Substitutions in an antibody Fv directed against a Bordetella bronchiseptica nucleotidyltransferase domain

The target was a nucleotidyltransferase domain-containing protein from Bordetella bronchiseptica, possibly represented here by a single domain. The site comprised a largely helical surface and adjoining strands. All structures and effects below were computed, and none was measured.

Target sequence: MRHLDRVIEWLLVALDLADVTGVWLYGSYVRGAPDARDVDVMVRFKDGRADHAVKLRRRIEAEFEREFALPLHAIFLSEKEFREEATRVFVVLREAQRIK

Starting Fv sequence: VH: QVQLVQSGAEVKKPGASVKVSCKASGYIIDSYFTSWVRQAPGQGIEWMGWIKGDLGLKNYAQKVQGRVTMTTDRSTSTAYMDLRSLRSDDTAVYYCARLPLLVRPDLTEDEAKDVWGQGTTVTVSS VL: DVVMTQSPLSLPVTLGQPASISCRSSQSLLSEGGNNFLNWFQQRPGQSPRRLIYKASDRMSGVPDRFSGSGSGTDFTLKISRVEAEDVGFYYCMQTFQLPFTFGGGTKVEIK

Folding the sequences together gives this model.
């Protein structure tokens, strides 16, 4: 099993929550760069759940780094923010892999 | 197998609105970006905007911002482009298209196919 | 907005001879992932546009190998190695690097 496959599997378990409505990997790690120093993820979550999302982000960033010895850099956007920031979202999505 | 079929030609007066439909067969319209472009007589192609219904994402070109609304209806697999406050320089052939970005290597051959509507002529004249 | 500039605007070509079309963007279209978000479209008279090339140099399925794309960053070229009668029409570059997407002004290819 590739290291990327283990990362995806871990993230799917950690983010298997009803409030999480989409997950995308992006950046140099998902592209297979040999010198990648972190893993980048974008998470879309339900509107009105910002406090829960902040706690979740902090928890998974800490747990991911303990598990893989690499930082996880997570961007959490509510569904409303996702729609309102279409240009920023496009820059991520154009080369991202959706896992959820 | 996949197809986009557009509504028929329209003749409008300045100040009116037009709503062009674009029905997808062989795939679900919401699952892809649908682009709208137009081409005035004897002119080049102008991108007007796009929409991906399942993500709620849309973006419009500056020239038509404020006058255009793009929507999709998943149940009928149809995209719509509504252009308001028509002017004579809105006379053009309007196309809808599925134009995948084609950058990710994990796209299937079917997911990577372009689909174009046949075009809808909109004439705006007094 | 990214401005796309094509040259020439008109390109009369003798049948069987090569054709070359230039497209220049106002900013780089090369992503951190190493992909150029530059596309080439053909529009034959009376028809909807058809994509020929994506990622600057990759040919769409079913496009003849006489069409090739090259370039990176801000300067791109579409070449037709031997122009055939069916190649008459307009050619457009299009960037999909950032919103809003933009087309070049077009190049008319015609047989002289």

Heavy- and light-chain residues carry the prefixes H: and L:, target residues are unprefixed, and numbering is sequential along each chain. Initially, H:W50, H:L101, L:L99 and L:F101 surrounded F90, H:L55 and H:L57 lay against F82, and CDR-L1 hydrogen-bonded to E95. Each candidate was made from the best design so far, termed the parent sequence.

1. H:L57F was combined with L:F97H. H:L57 had packed against F82, A86 and V89, while L:F97 had lain against R94 and hydrogen-bonded to it through the backbone. The pair seemed, in the prediction, to hurt binding severely. No reliable pose emerged, so crowding by the larger phenylalanine could not be distinguished from an effect of the more polar histidine.

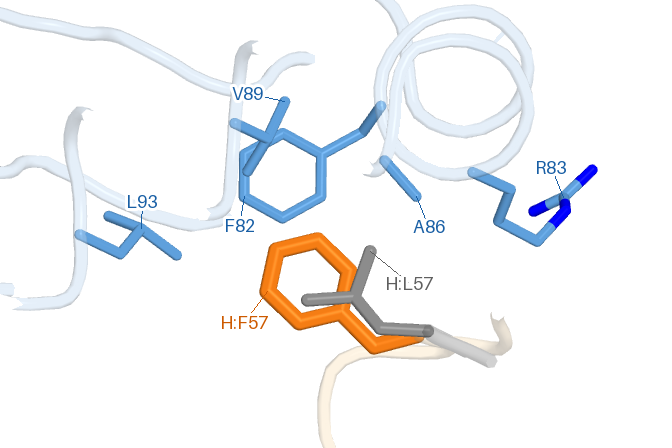
H:L57F is shown near F82, A86 and V89, with the old side chain gray, the new one orange and target residues blue. In every panel, a dashed line is a polar contact in that particular model; some don't hold up in repeat predictions, and the text doesn't count them.

2. L:L99R and L:F101W replaced two CDR-L3 residues that had packed against F90. Versus the parent sequence, the candidate was predicted to bind far worse. It could not be placed with confidence; added charge and bulk may have disrupted the nonpolar enclosure of the target's ring.

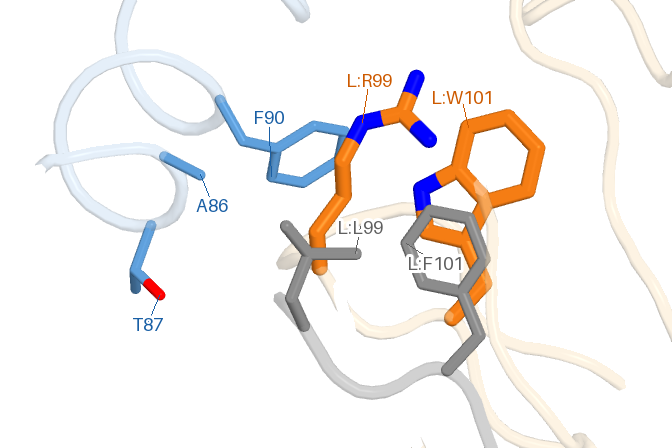
L:L99R and L:F101W are overlaid on the earlier pose, near A86, T87 and F90.

3. L:L99G and L:F101Y altered the same two partners of F90. They greatly weakened predicted binding, and the pose again remained uncertain. Glycine removed a nonpolar side chain and tyrosine added a hydroxyl, either of which could have been responsible.

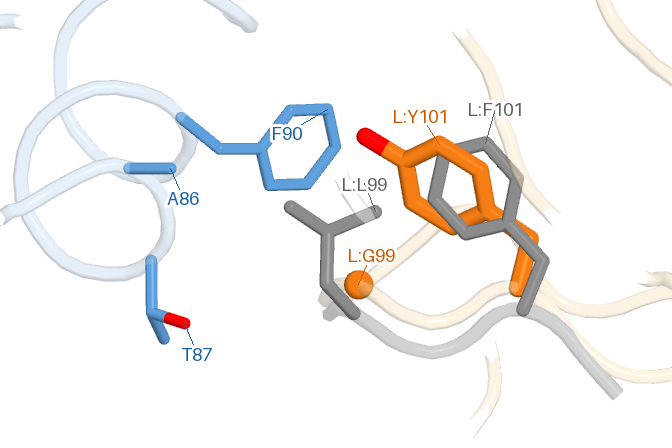
L:L99G and L:F101Y are overlaid on the earlier pose, near A86, T87 and F90.

4. H:K58R was paired with H:L101T. The lysine had grazed A86, and the leucine had packed against F90 and R94. The modelled interaction was essentially unaffected. H:R58 remained peripheral and H:T101 only brushed R94, suggesting that the leucine's packing was dispensable here.

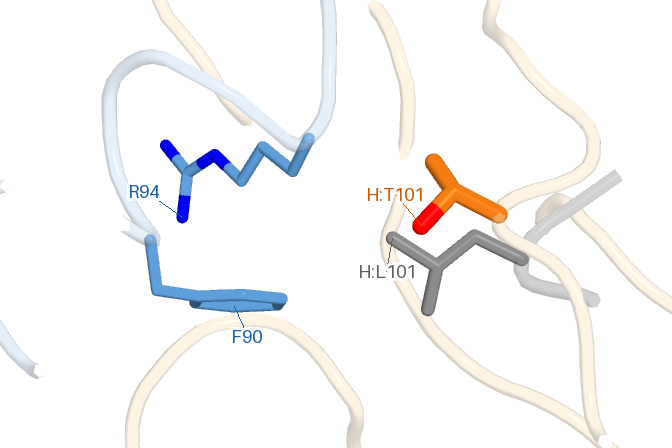
H:L101T is shown with F90 and R94.

5. L:Q98I replaced a glutamine at the margin of F90. It was predicted to leave the Fv about as good a binder as the parent sequence. The isoleucine stayed equally marginal, probably too remote to exploit its hydrophobicity. Elsewhere, H:D106 gained contact with Q97 and H:V103 lost contact with E95.

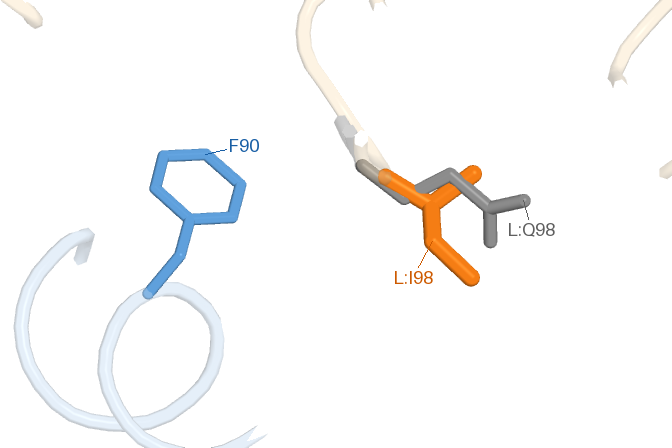
L:Q98I is shown with F90.

6. L:L99N alone exchanged a leucine packed against F90 for a polar amide. It appeared to hurt predicted binding. The asparagine only skimmed T87 and F90, and H:L101 left R94, although heavy-chain contacts formed with T87, F90 and L93. Consistent with candidates 2 and 3, this position probably required nonpolar packing.

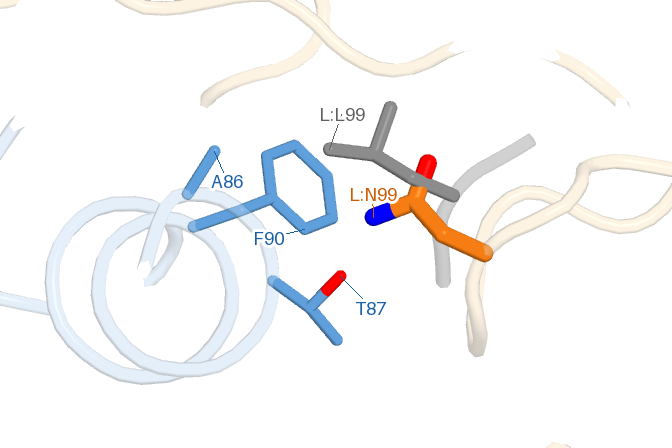
L:L99N is shown with A86, T87 and F90.

7. H:D106N was combined with L:T96S. The aspartate had lacked a stable target contact, and the threonine had grazed F90. The candidate was predicted to bind better and became the parent sequence. H:N106 lightly touched Q97, L:S96 stayed marginal, and H:L102 took over from H:L101 on F90 and R94 while also reaching L93. Charge removal or CDR-H3 repacking may have helped, but neither substitution was isolated.

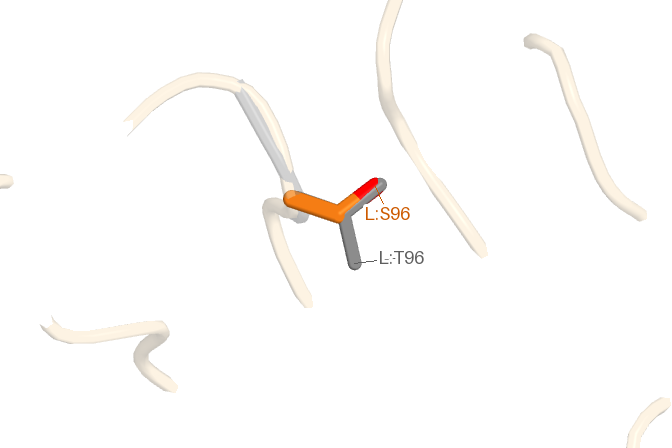
L:T96S is shown with no target residue near enough to be drawn.

8. H:L55D introduced a carboxylate where leucine had packed against W24 and F82. It left predicted binding about unchanged. H:D55 retained F82 and formed salt bridges with R44 and R98. These gains were perhaps offset by the loss of W24 packing, the withdrawal of H:L102 as H:L101 returned to F90, and the approach of positively charged H:K52 to R98.

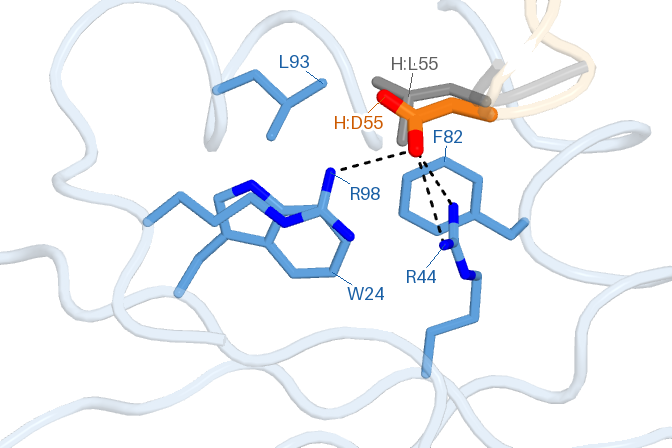
H:L55D is shown with W24, R44, F82 and R98.

9. L:F37L was paired with L:M60K. The phenylalanine had spanned R94 and E95, whereas the methionine had made no persistent contact. The modelled interaction suffered greatly. L:L37 reached only R94, L:K60 made no lasting contact, and H:L102 left F90 and L93. Loss of the broad aromatic face was the likelier cause, although it was not tested separately.

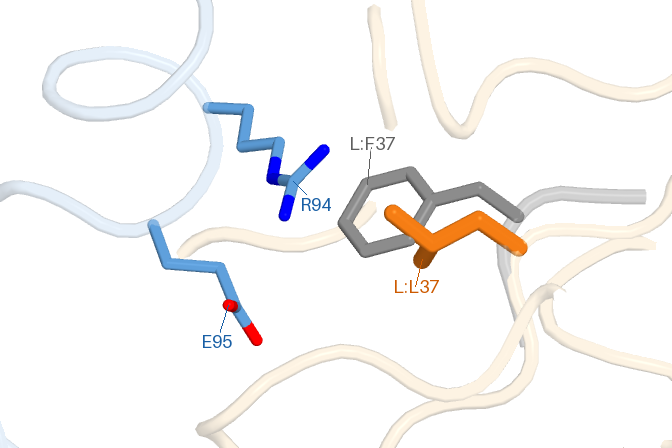
L:F37L is shown with R94 and E95.

10. H:L55Y and L:N35D replaced, respectively, the leucine on W24 and F82 and an asparagine hydrogen-bonded to E95. They were predicted to make the Fv a poorer binder. H:Y55 hydrogen-bonded to W24 and packed against W24, F82, L93 and R98, but L:D35 disengaged, as did H:L102. Repulsion between L:D35 and E95 may have outweighed the tyrosine's added contacts.

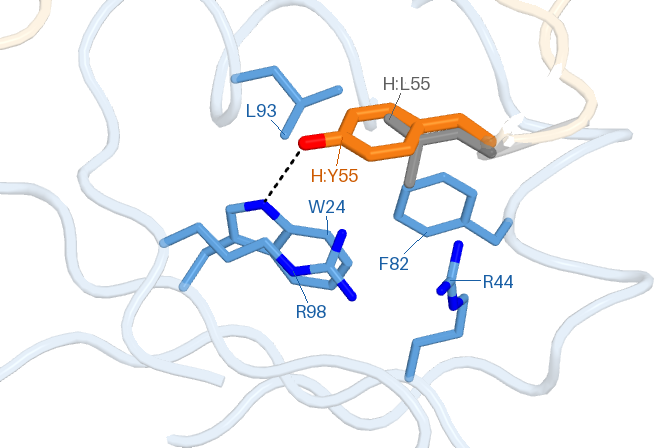
H:L55Y is shown with W24, F82, L93 and R98.

11. L:Q98N shortened a side chain that had brushed F90 and R94. It seemed not to matter for predicted binding. L:N98 gained a hydrogen bond to R94, which may have been worth little at a position that had also tolerated isoleucine.

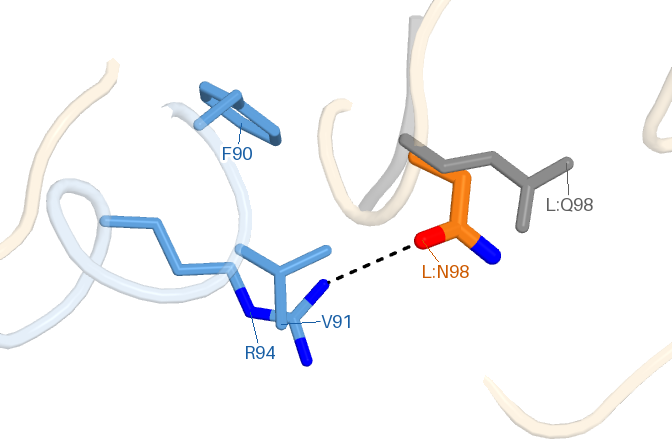
L:Q98N is shown with F90, V91 and R94.

12. H:L55V placed a smaller, beta-branched residue where leucine had contacted W24 and F82. Versus the parent sequence, it was expected to bind worse. Valine packed against R44 and F82 but missed W24. Aspartate had also given up W24, but valine offered no salt bridges in compensation, which may explain the difference.

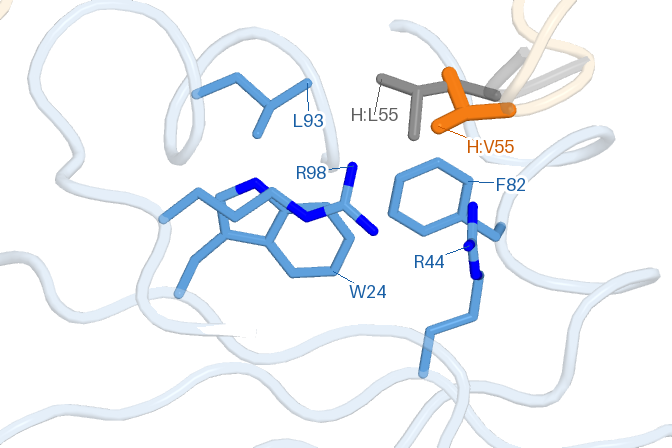
H:L55V is shown with W24, R44 and F82.

13. H:V103T added a hydroxyl at a position whose backbone had hydrogen-bonded to that of R94. It strengthened predicted binding and was carried forward. H:T103 hydrogen-bonded to the R94 backbone, and H:R104 gained a backbone-to-backbone bond there. H:L102 withdrew, H:L101 returned to F90, and H:K52 approached R98. The hydroxyl probably let CDR-H3 engage the target's main chain more fully.

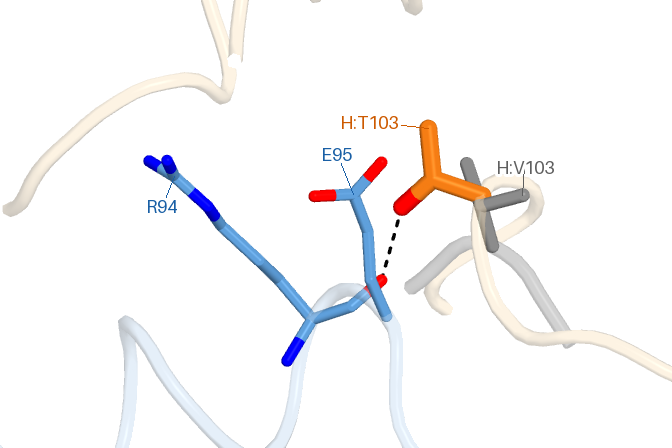
H:V103T is shown with R94 and E95.

14. H:L55D was combined with L:F97I. The leucine had packed against W24 and F82; the phenylalanine had made both packing and backbone contacts with R94. The modelled interaction benefited, and both substitutions entered the parent sequence. H:D55 again bridged R44 and R98 while touching F82, and L:I97 kept only the backbone hydrogen bond. Because H:L55D alone had been neutral in an earlier background, the gain could have reflected L:F97I, the combination or the altered CDR-H3.

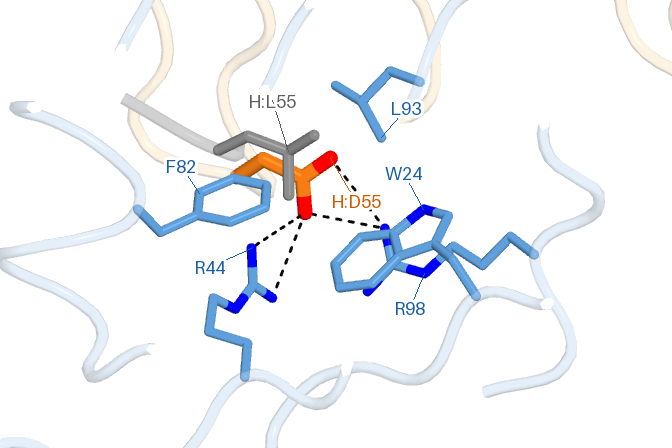
H:L55D is shown with W24, R44, F82 and R98.

15. H:R104Y was paired with L:E32Y. The arginine had hydrogen-bonded to the backbones of R94 and A96, and the glutamate had grazed R31. The pair was predicted to leave the Fv a far poorer binder. H:Y104 packed against L93 and R94 without either bond, while L:Y32 stayed peripheral. New packing by H:L101 and H:P105 apparently could not replace the hydrogen bonds, though losing the negative charge near R31 may also have mattered.

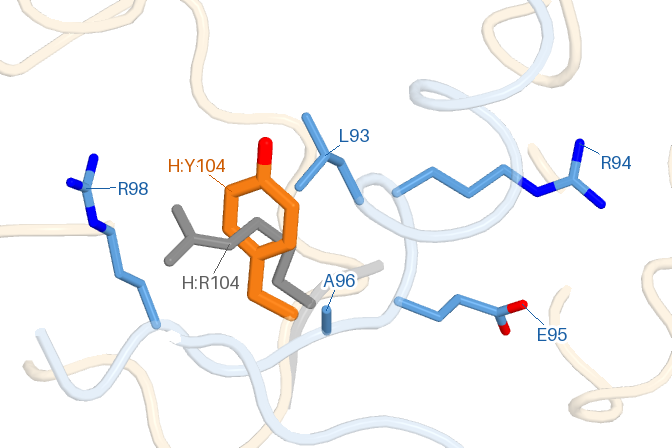
H:R104Y is shown with L93, R94 and A96.

16. H:T103I was combined with L:I97N. The threonine had hydrogen-bonded to the R94 backbone, and the isoleucine had bonded to R94 through its own backbone. The pair seemed to hurt predicted binding. H:I103 reverted to a valine-like backbone pairing, H:R104 lost both hydrogen bonds, and H:L102 replaced H:L101 on F90. Although L:N97 added a bond to R94, losing the hydroxyl probably cost more, in keeping with candidate 13.

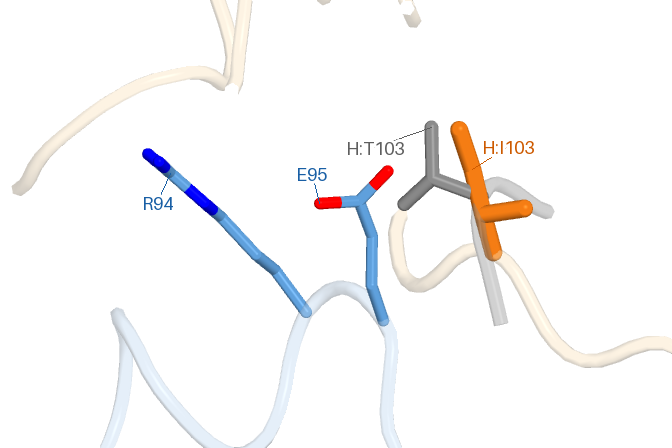
H:T103I is shown with R94 and E95.

The best design was candidate 14, carrying H:L55D, H:V103T, H:D106N, L:T96S and L:F97I. It was predicted to bind far better than the starting Fv, with a confidently modelled interface.

Final Fv sequence: VH: QVQLVQSGAEVKKPGASVKVSCKASGYIIDSYFTSWVRQAPGQGIEWMGWIKGDDGLKNYAQKVQGRVTMTTDRSTSTAYMDLRSLRSDDTAVYYCARLPLLTRPNLTEDEAKDVWGQGTTVTVSS VL: DVVMTQSPLSLPVTLGQPASISCRSSQSLLSEGGNNFLNWFQQRPGQSPRRLIYKASDRMSGVPDRFSGSGSGTDFTLKISRVEAEDVGFYYCMQSIQLPFTFGGGTKVEIK

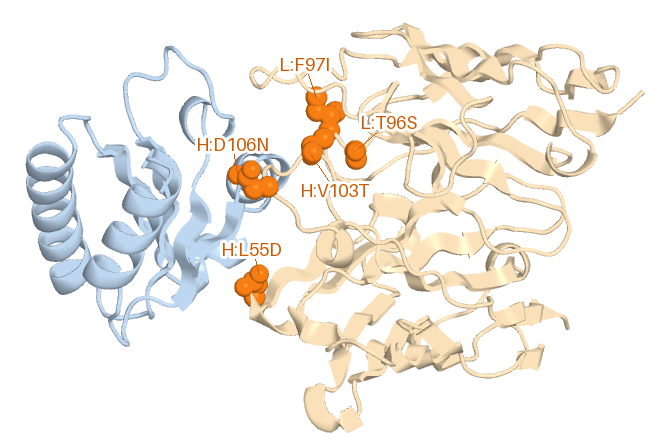
The final complex is shown with the target pale blue, the binder pale orange and side chains differing from the start as orange spheres.

Overall, the predictions favored a nonpolar enclosure of F90 by H:W50, L:L99 and L:F101, with H:L101 less critical. Along R94 to Q97 they favored hydrogen bonding from CDR-H3, most clearly through threonine at H:103, alongside arginine at H:104 and asparagine at H:106. The favored designs met E95 with neutral donors at L:31 and L:35 and an aromatic ring at L:37. Near F82, they kept leucine at H:57 and accepted either leucine or an aspartate bridging R44 and R98 at H:55, whereas L:98 tolerated varied chemistry. The predictions argued against asparagine at L:99 and valine at H:55 and, on evidence from paired substitutions only, against arginine or glycine at L:99, a negative charge facing E95, a smaller residue at L:37, and trading CDR-H3 hydrogen bonds for hydrophobic bulk.